A phenylalanine on a helix, flanked by a glutamate and an arginine, marked the binding site on the target, a STAS domain-containing protein from Planctomycetaceae. The binder was a nanobody of 117 residues. All structures and outcomes here came from a predictive model, and real binding may differ.

Target sequence: MAPTKKPDILTQDGVTIVEFGPTFERISEDSIPAASEALIQAAGGENSKVVIDLSQTQFFGSSFIEALFRGWNKLKTRPDAAFVLCGLTDYCREVLEVTNLNRLWPTYPDRATAINALAKPT

Starting nanobody: QVQLQESGGGLVQAGGSLRLSCAASGSDVSLNLMGWYRQAPGKQRELVAVIFRDIAVYADSVKGRFTISRDNAKNTVYLQMDSLRPEDTAVYYCNAVNLLDIGGNYWGQGTQVTVSS

Predicted starting complex, target first:
Amino acid sequence: MAPTKKPDILTQDGVTIVEFGPTFERISEDSIPAASEALIQAAGGENSKVVIDLSQTQFFGSSFIEALFRGWNKLKTRPDAAFVLCGLTDYCREVLEVTNLNRLWPTYPDRATAINALAKPT
Amino acid sequence: QVQLQESGGGLVQAGGSLRLSCAASGSDVSLNLMGWYRQAPGKQRELVAVIFRDIAVYADSVKGRFTISRDNAKNTVYLQMDSLRPEDTAVYYCNAVNLLDIGGNYWGQGTQVTVSS
């Protein structure tokens, strides 16, 4: 199967994972339609808990931040919703910190930690 | 340099309403993300509401009671706070971010909101 410019949407332990693979090392403007579609699809899927895995991403800009907002806005209306990020590089983490977006979206060091934090029932 | 000036805080009885305003002024007026945060004594500053373009997002604790809105012509963001509870007592801070210019993150000095039971 040829590589695609689409994030993968996976399910593990009642949590939806949107995995930005190697083709999203730099999330540029031509990647935004696919990124936005995946985030909206995940936010409307069966699970109300979504992990955004950016462990292979080195750079993103304001258009990707808008895509995150639109996905989050859709998800937030659902019961027990959670929208979190994981695997951030130092650069991407700093972008979220200087914009205060880390106060909107919890961040975790990796996918396993994020899934464990979200999979526990209340 | 951007300056944020909050107004509209005060003392109100539980069940009452307040409207906060935050006007942004200065040379950097491309503020993509604006919002309100609050900090009660002894607690960490927490998100209340943010607005980005046509998207408004709220903390669960205020959803349905608070409404954020924005007047782009005046570069002003508002927070309408209805059905206030003593738990809403805090200093409310305006925040504005220029996402196009890394490092364009600005905070107001805060306005006190006190809700008596």

Numbering ran sequentially along each chain, without an antibody scheme. At the start, the phenylalanine, target Phe69, lay against binder Leu33 in CDR1 and Phe52 and Ile55 in CDR2. Binder Arg53 and Asp54 formed salt bridges with target Glu66 and Arg70, respectively. CDR3 reached target Ile65, Val98, Thr99 and Asn100, while the framework rested on target Arg103 and Leu104. Each trial made replacements in the incumbent, the best design so far, and was judged against it.

In trial 1, Phe52→Met + Leu99→Thr + Ile102→Thr was predicted to bind far worse. Binder Phe52 had rested on target Glu66 and Phe69, and in CDR3, Leu99 had covered target Ile65 and Thr99 while Ile102 met target Val98. The variant had no reliable placement. Trading large hydrophobic side chains for small polar threonines may have stripped too much nonpolar surface, but no single replacement could be blamed.

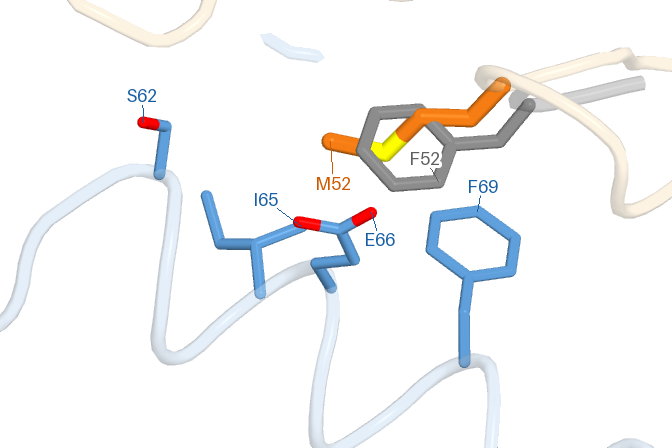
Phe52→Met beside target Ser62, Ile65, Glu66 and Phe69, with the old side chain gray, the new one orange and target residues blue. In every panel, a dashed line is a polar contact in that particular model; a bond that most other predictions lack is treated as absent in the text.

Trial 2, Phe52→Leu + Val97→Leu + Gly104→Lys, was predicted to be very harmful. Along with the ring at binder position 52, it changed CDR3 Val97, which had leaned on target Thr99, and Gly104, which had no lasting contact. Glycine permits backbone shapes that lysine resists, so the loop may have been disturbed, though no trustworthy complex emerged to show it.

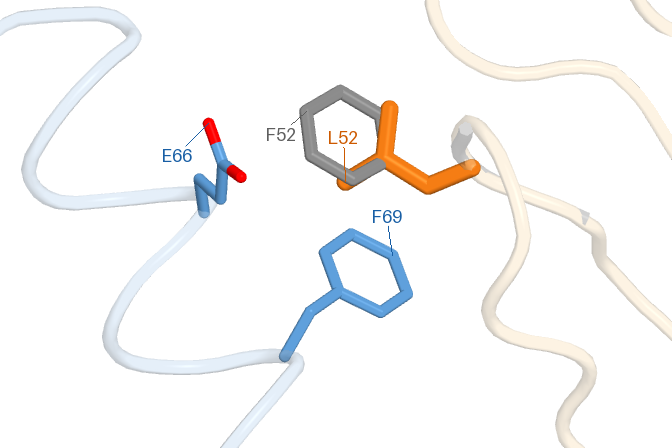
Phe52→Leu near target Glu66 and Phe69, with the variant laid onto the earlier design's pose.

Ile55→Thr + Ala59→Gln + Asn95→His, in trial 3, was predicted to bind much worse. Binder Ile55 had lain across target Phe69, Arg70 and Asn73, CDR3 Asn95 had hydrogen-bonded to target Asn100, and CDR2 Ala59 had no regular partner. The variant's position was uncertain. A hydroxyl beside the target's ring or a disrupted hydrogen bond could each have been costly.

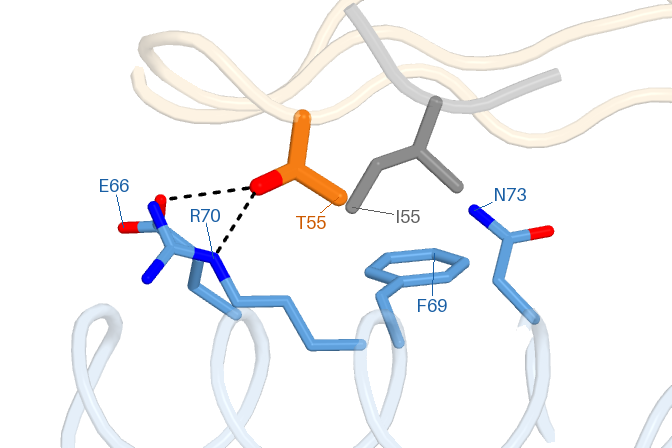
Ile55→Thr with target Glu66, Phe69, Arg70 and Asn73.

For trial 4, Leu33→Ile + Asp54→Ile + Leu100→Gly, the prediction was again far worse binding. Binder Leu33 had sat against target Phe69 and Leu101, and CDR3 Leu100 had only grazed target Ser62. Isoleucine could not replace the salt bridge from binder Asp54 to target Arg70, a plausible cost, but without a dependable pose the cause stayed open. The starting design remained the incumbent.

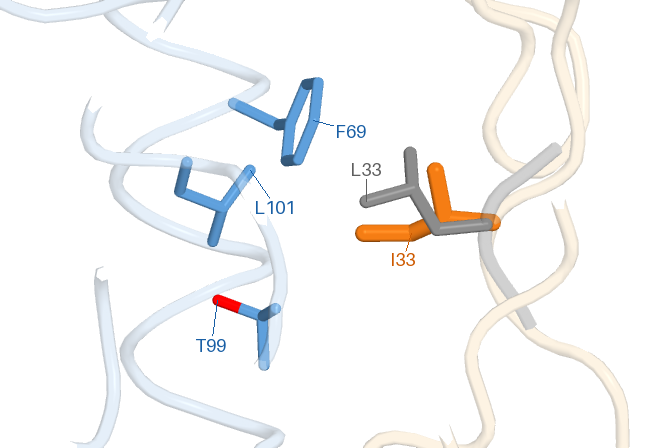
Leu33→Ile with target Phe69, Thr99 and Leu101.

In trial 5, Phe52→Leu + Ile55→Val + Leu100→Asp was predicted to bind far better, and it became the incumbent. Binder Leu52 kept target Glu66 and Phe69 and added Ser62 and Ile65. Binder Val55 held target Phe69 and Arg70, exchanging Asn73 for Glu66, while binder Asp100 only brushed target Gly61 and Ser62.

Nearby, binder Arg53 gained a hydrogen bond to target Ser62, and the backbone of binder Ala56 gained one to target Asn73. The design tolerated lost packing from binder Tyr37, Val50 and Arg53 onto target Arg103, Leu104 and Glu66, respectively, and the approach of binder Asp54 to the like-charged Glu66. Smaller side chains may have let CDR2 settle closer to the helix. Credit belonged to the whole set, since Leu52 had also appeared in the unsuccessful trial 2.

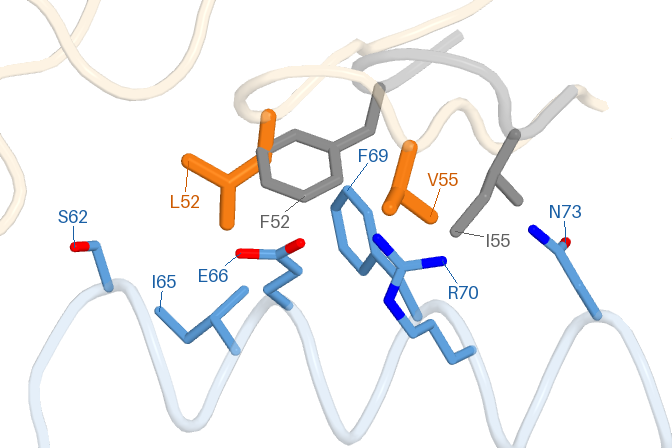
Ile55→Val and Phe52→Leu with target Ser62, Ile65, Glu66, Phe69, Arg70 and Asn73.

Trial 6, Leu99→Phe + Asp100→Ala + Ile102→Phe, was predicted to be strongly harmful. Binder Phe99 kept target Ser62 and Ile65 and added Thr99, but binder Phe102 retained only target Tyr91 and Val95, giving up Glu94 and Val98. Binder Ala100 made no steady contact, and binder Arg53 lost its hydrogen bond to target Ser62. The rigid rings may have fitted poorly, or the aspartate may have been missed.

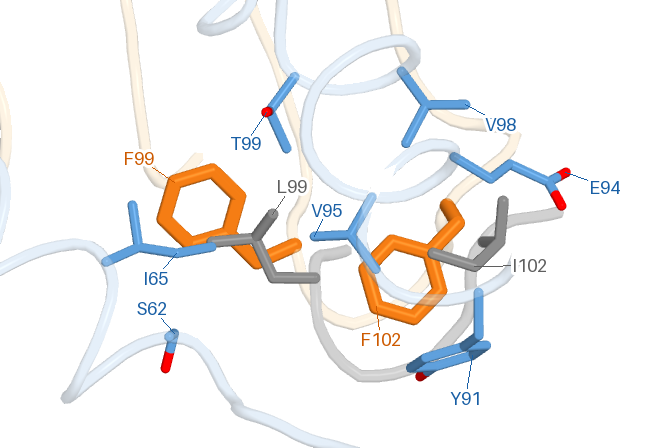
Ile102→Phe and Leu99→Phe with target Ser62, Ile65, Tyr91, Glu94, Val95, Val98 and Thr99.

With Leu33→Phe + Val55→Ala + Val57→Tyr, trial 7 was predicted to bind far worse. Binder Phe33 added target Leu101, CDR2 Tyr57 added target Lys76, and framework Gln44 gained a hydrogen bond to target Arg103. However, binder Ala55 only grazed target Glu66, and both it and binder Leu52 lost target Phe69. Gains at the edges apparently could not make up for thinner cover of the central ring.

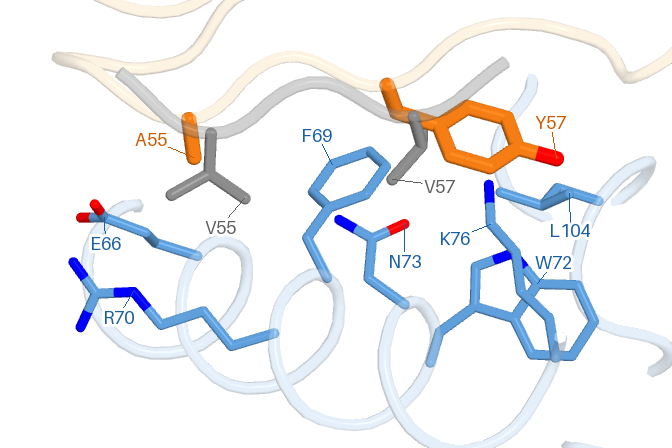
Val57→Tyr and Val55→Ala with target Glu66, Phe69, Arg70, Trp72, Asn73, Lys76 and Leu104.

Ala56→Phe alone, in trial 8, was predicted to be very harmful. This CDR2 position kept its backbone hydrogen bond to target Asn73, and the new ring found no partner. Contacts even appeared elsewhere, including a salt bridge from binder Asp60 to target Lys76, so they did not explain the decline.

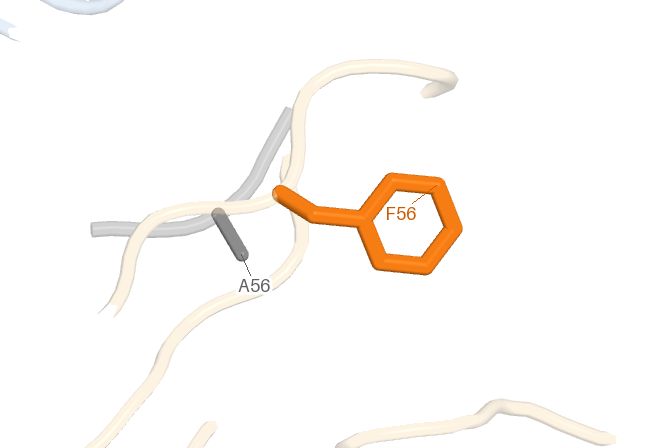
Ala56→Phe, with no target residue close enough to be drawn.

Trial 9 combined Arg53→Gly + Val55→Trp + Leu99→Ser and was predicted to bind much worse, with no credible pose. Glycine removed the binder arginine's hydrogen bond to target Ser62 and salt bridge to Glu66. Tryptophan put a large ring where valine had fitted against target Glu66, Phe69 and Arg70, and serine shortened the side chain that had covered target Ser62 and Ile65. Any of these could have loosened the hold on the helix.

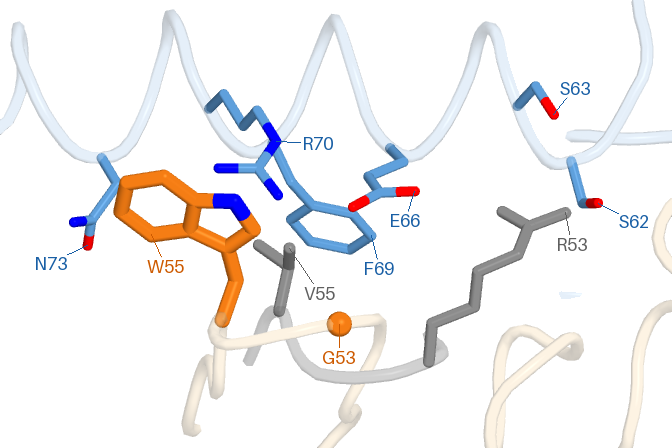
Val55→Trp and Arg53→Gly with target Ser62, Ser63, Glu66, Phe69, Arg70 and Asn73.

In trial 10, Ser30→Gly was predicted to be helpful and was carried forward. Neither residue at this CDR1 position made lasting contact with the target. Glycine may have eased the loop's shape, but the contacts offered no explanation.

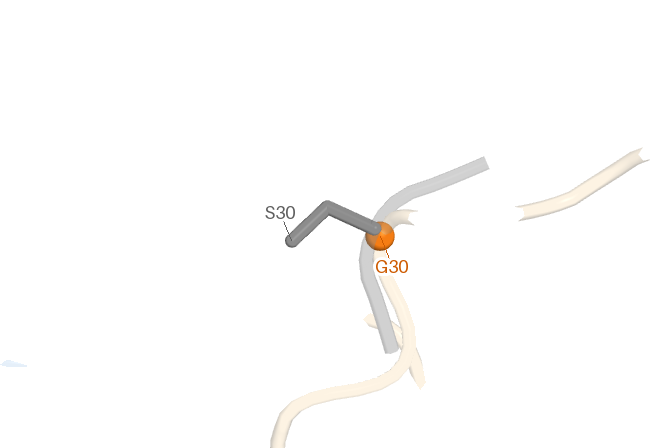
Ser30→Gly, with no target residue near enough to be shown.

Val57→Phe, in trial 11, was predicted to bind far worse. The ring kept the binder valine's partners, target Phe69, Trp72 and Leu104, and added Asn73 and Lys76. Meanwhile binder Leu33 slid from target Thr99 to Leu101, and framework Tyr37 lost its hydrogen bond to the backbone of target Thr99. The extra bulk seemed to shift the nanobody, which would also fit the result with tyrosine here.

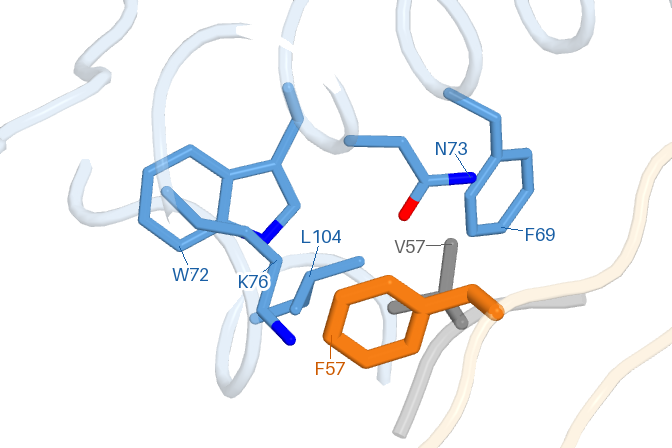
Val57→Phe with target Phe69, Trp72, Asn73, Lys76 and Leu104.

Trial 12, Val29→Ala + Val97→Leu + Ile102→Leu, was predicted to bind better and became the incumbent. Binder position 29 in CDR1 stayed clear of the target, and binder Leu97 grazed target Thr99 as valine had. Binder Leu102 kept target Val95 but let go of Val98. These changes did not account for the gain. In this design, binder Asp100 sat against target Ser62, hydrogen-bonding to its side chain and backbone.

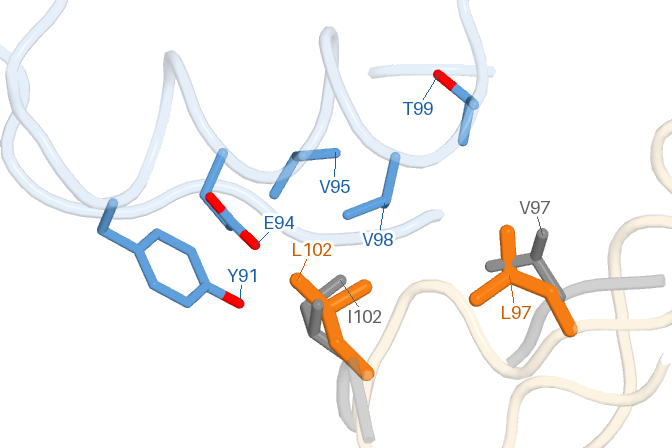
Ile102→Leu and Val97→Leu with target Tyr91, Glu94, Val95, Val98 and Thr99.

In trial 13, Arg53→Trp + Asp100→Thr + Leu102→Gln was predicted to be severely harmful, and the variant could not be placed reliably. It replaced the binder arginine and aspartate that had hydrogen-bonded to target Ser62, removed the charge paired with target Glu66, and put a polar amide at the position facing target Val95. Polar and nonpolar anchors may both have suffered.

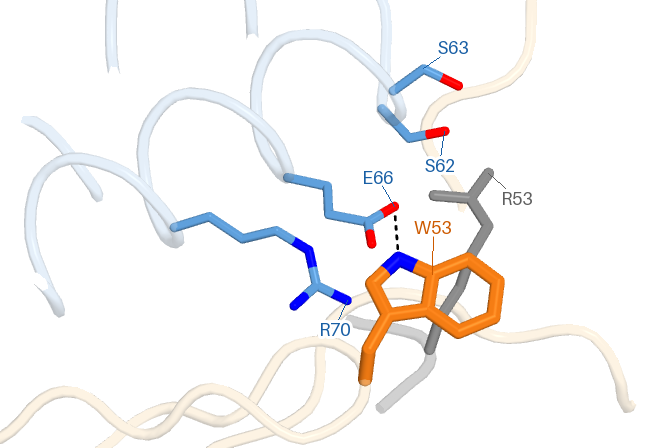
Arg53→Trp with target Ser62, Ser63, Glu66 and Arg70.

Val55→His, in trial 14, was predicted to bind worse. The histidine still lay against target Glu66, Phe69 and Arg70 and added a hydrogen bond to Glu66, against which binder Arg53 now packed as well. Binder Asp54 moved away from that like charge but lost its salt bridge to target Arg70. The larger ring may have displaced the aspartate at a cost the new bond did not repay.

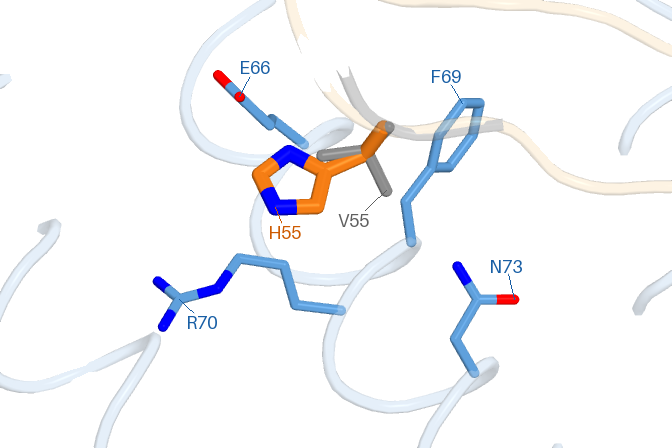
Val55→His with target Glu66, Phe69, Arg70 and Asn73.

Trial 15 made Asp100→Thr on its own, which was predicted to be harmful. The threonine lost the aspartate's hold on target Ser62 and only skimmed target Phe59 and Tyr91. Binder Arg53 also lost its hydrogen bond to that serine, as in trial 6, suggesting that the carboxylate helped organize this corner of the interface.

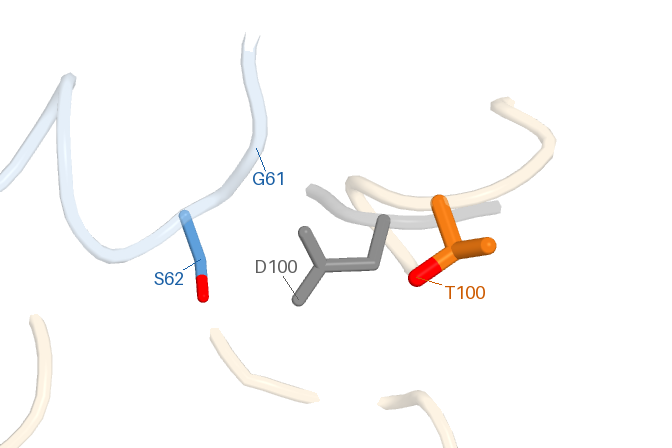
Asp100→Thr near target Gly61 and Ser62.

For Leu33→Tyr + Val50→Phe + Asp100→Arg, trial 16 gave a prediction of far worse binding and no settled pose. Binder Leu33 and CDR2 Val50 had both touched target Phe69, with Leu33 also on target Thr99, so aromatic rings may have crowded the center. Arginine also reversed the charge facing target Ser62. These effects could not be separated.

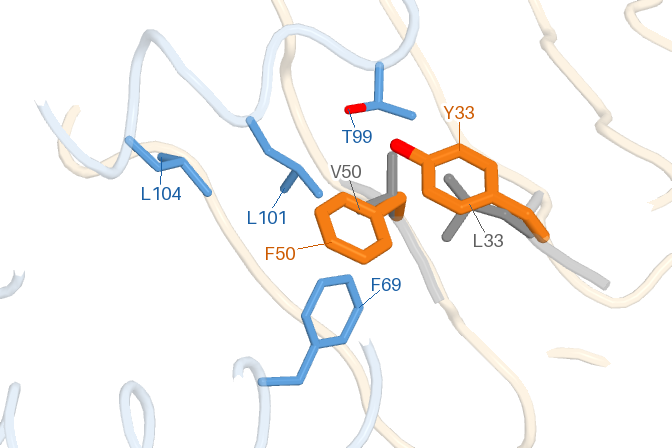
Val50→Phe and Leu33→Tyr near target Phe69, Thr99, Leu101 and Leu104, with the variant laid onto the earlier design's pose.

In trial 17, Val57→Phe + Leu97→Phe + Leu102→Asn was predicted to bind much worse. Binder Phe57 again reached target Lys76, and binder Phe97 pressed on target Val98 and Thr99, but binder Asn102 left target Val95 and merely grazed Tyr91. Binder Leu33, Tyr37 and Leu47 lost their packing on target Phe69, Thr99 and Asn100, respectively, and binder Lys63 neared the like-charged target Lys76. As in trial 11, added bulk appeared to unseat contacts elsewhere.

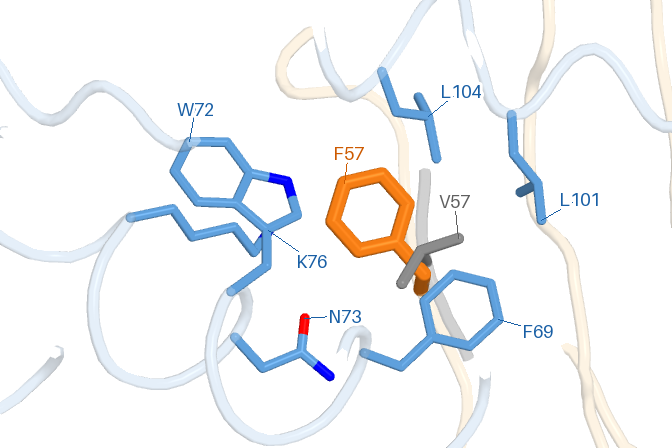
Val57→Phe with target Phe69, Trp72, Asn73, Lys76, Leu101 and Leu104.

Asp100→Ser, in trial 18, was predicted to bind worse. The aspartate's hydrogen bonds to target Ser62 disappeared, and the serine made no steady contact. Like threonine, it probably lacked the reach and charge to stand in for a carboxylate.

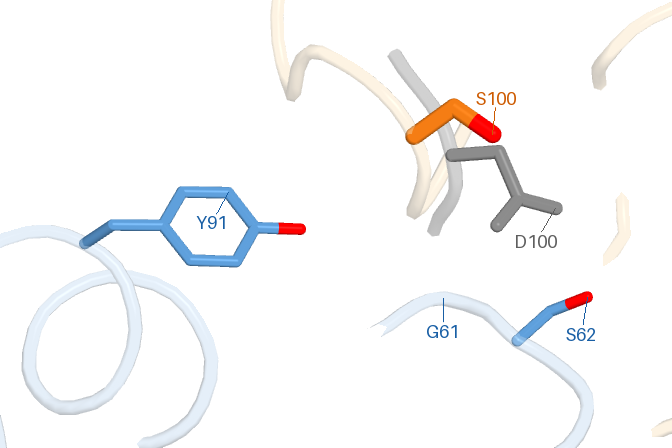
Asp100→Ser near target Gly61, Ser62 and Tyr91.

The best design overall was that of trial 12, carrying Val29→Ala + Ser30→Gly + Phe52→Leu + Ile55→Val + Val97→Leu + Leu100→Asp + Ile102→Leu. It was predicted to bind far better than the start, with a confidently modelled interface.

Final nanobody: QVQLQESGGGLVQAGGSLRLSCAASGSDAGLNLMGWYRQAPGKQRELVAVILRDVAVYADSVKGRFTISRDNAKNTVYLQMDSLRPEDTAVYYCNALNLDDLGGNYWGQGTQVTVSS

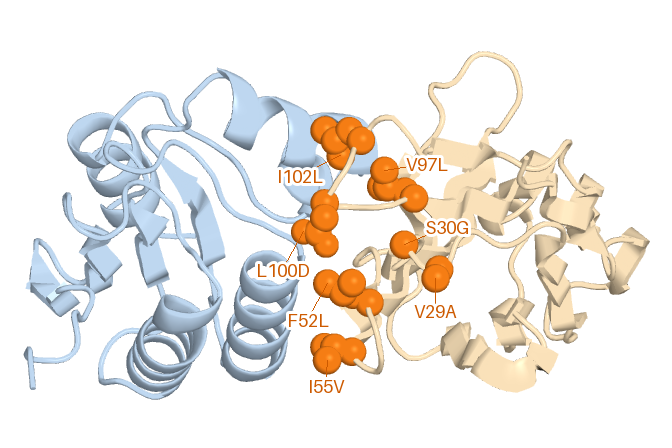
The whole final complex, with the target pale blue, the binder pale orange and side chains that differ from the start as orange spheres.

The predictions favored compact aliphatic side chains around target Phe69, supplied by binder Leu33, Val50, Leu52, Val55 and Val57, with binder Leu99 on target Ile65 and Leu102 on target Val95. Polar groups completed the interface: binder Asp100 and Arg53 hydrogen-bonded to target Ser62, Arg53 and Asp54 paired with target Glu66 and Arg70, and framework Tyr37 bonded to the backbone of target Thr99. Single replacements gave the clearest guidance, favoring glycine at binder position 30, valine over histidine at 55, and aspartate over serine or threonine at 100. The predictions argued against phenylalanine at 56 or 57 and, less directly, against added rings elsewhere, polar substitutes at 99 and 102, or losing either salt bridge.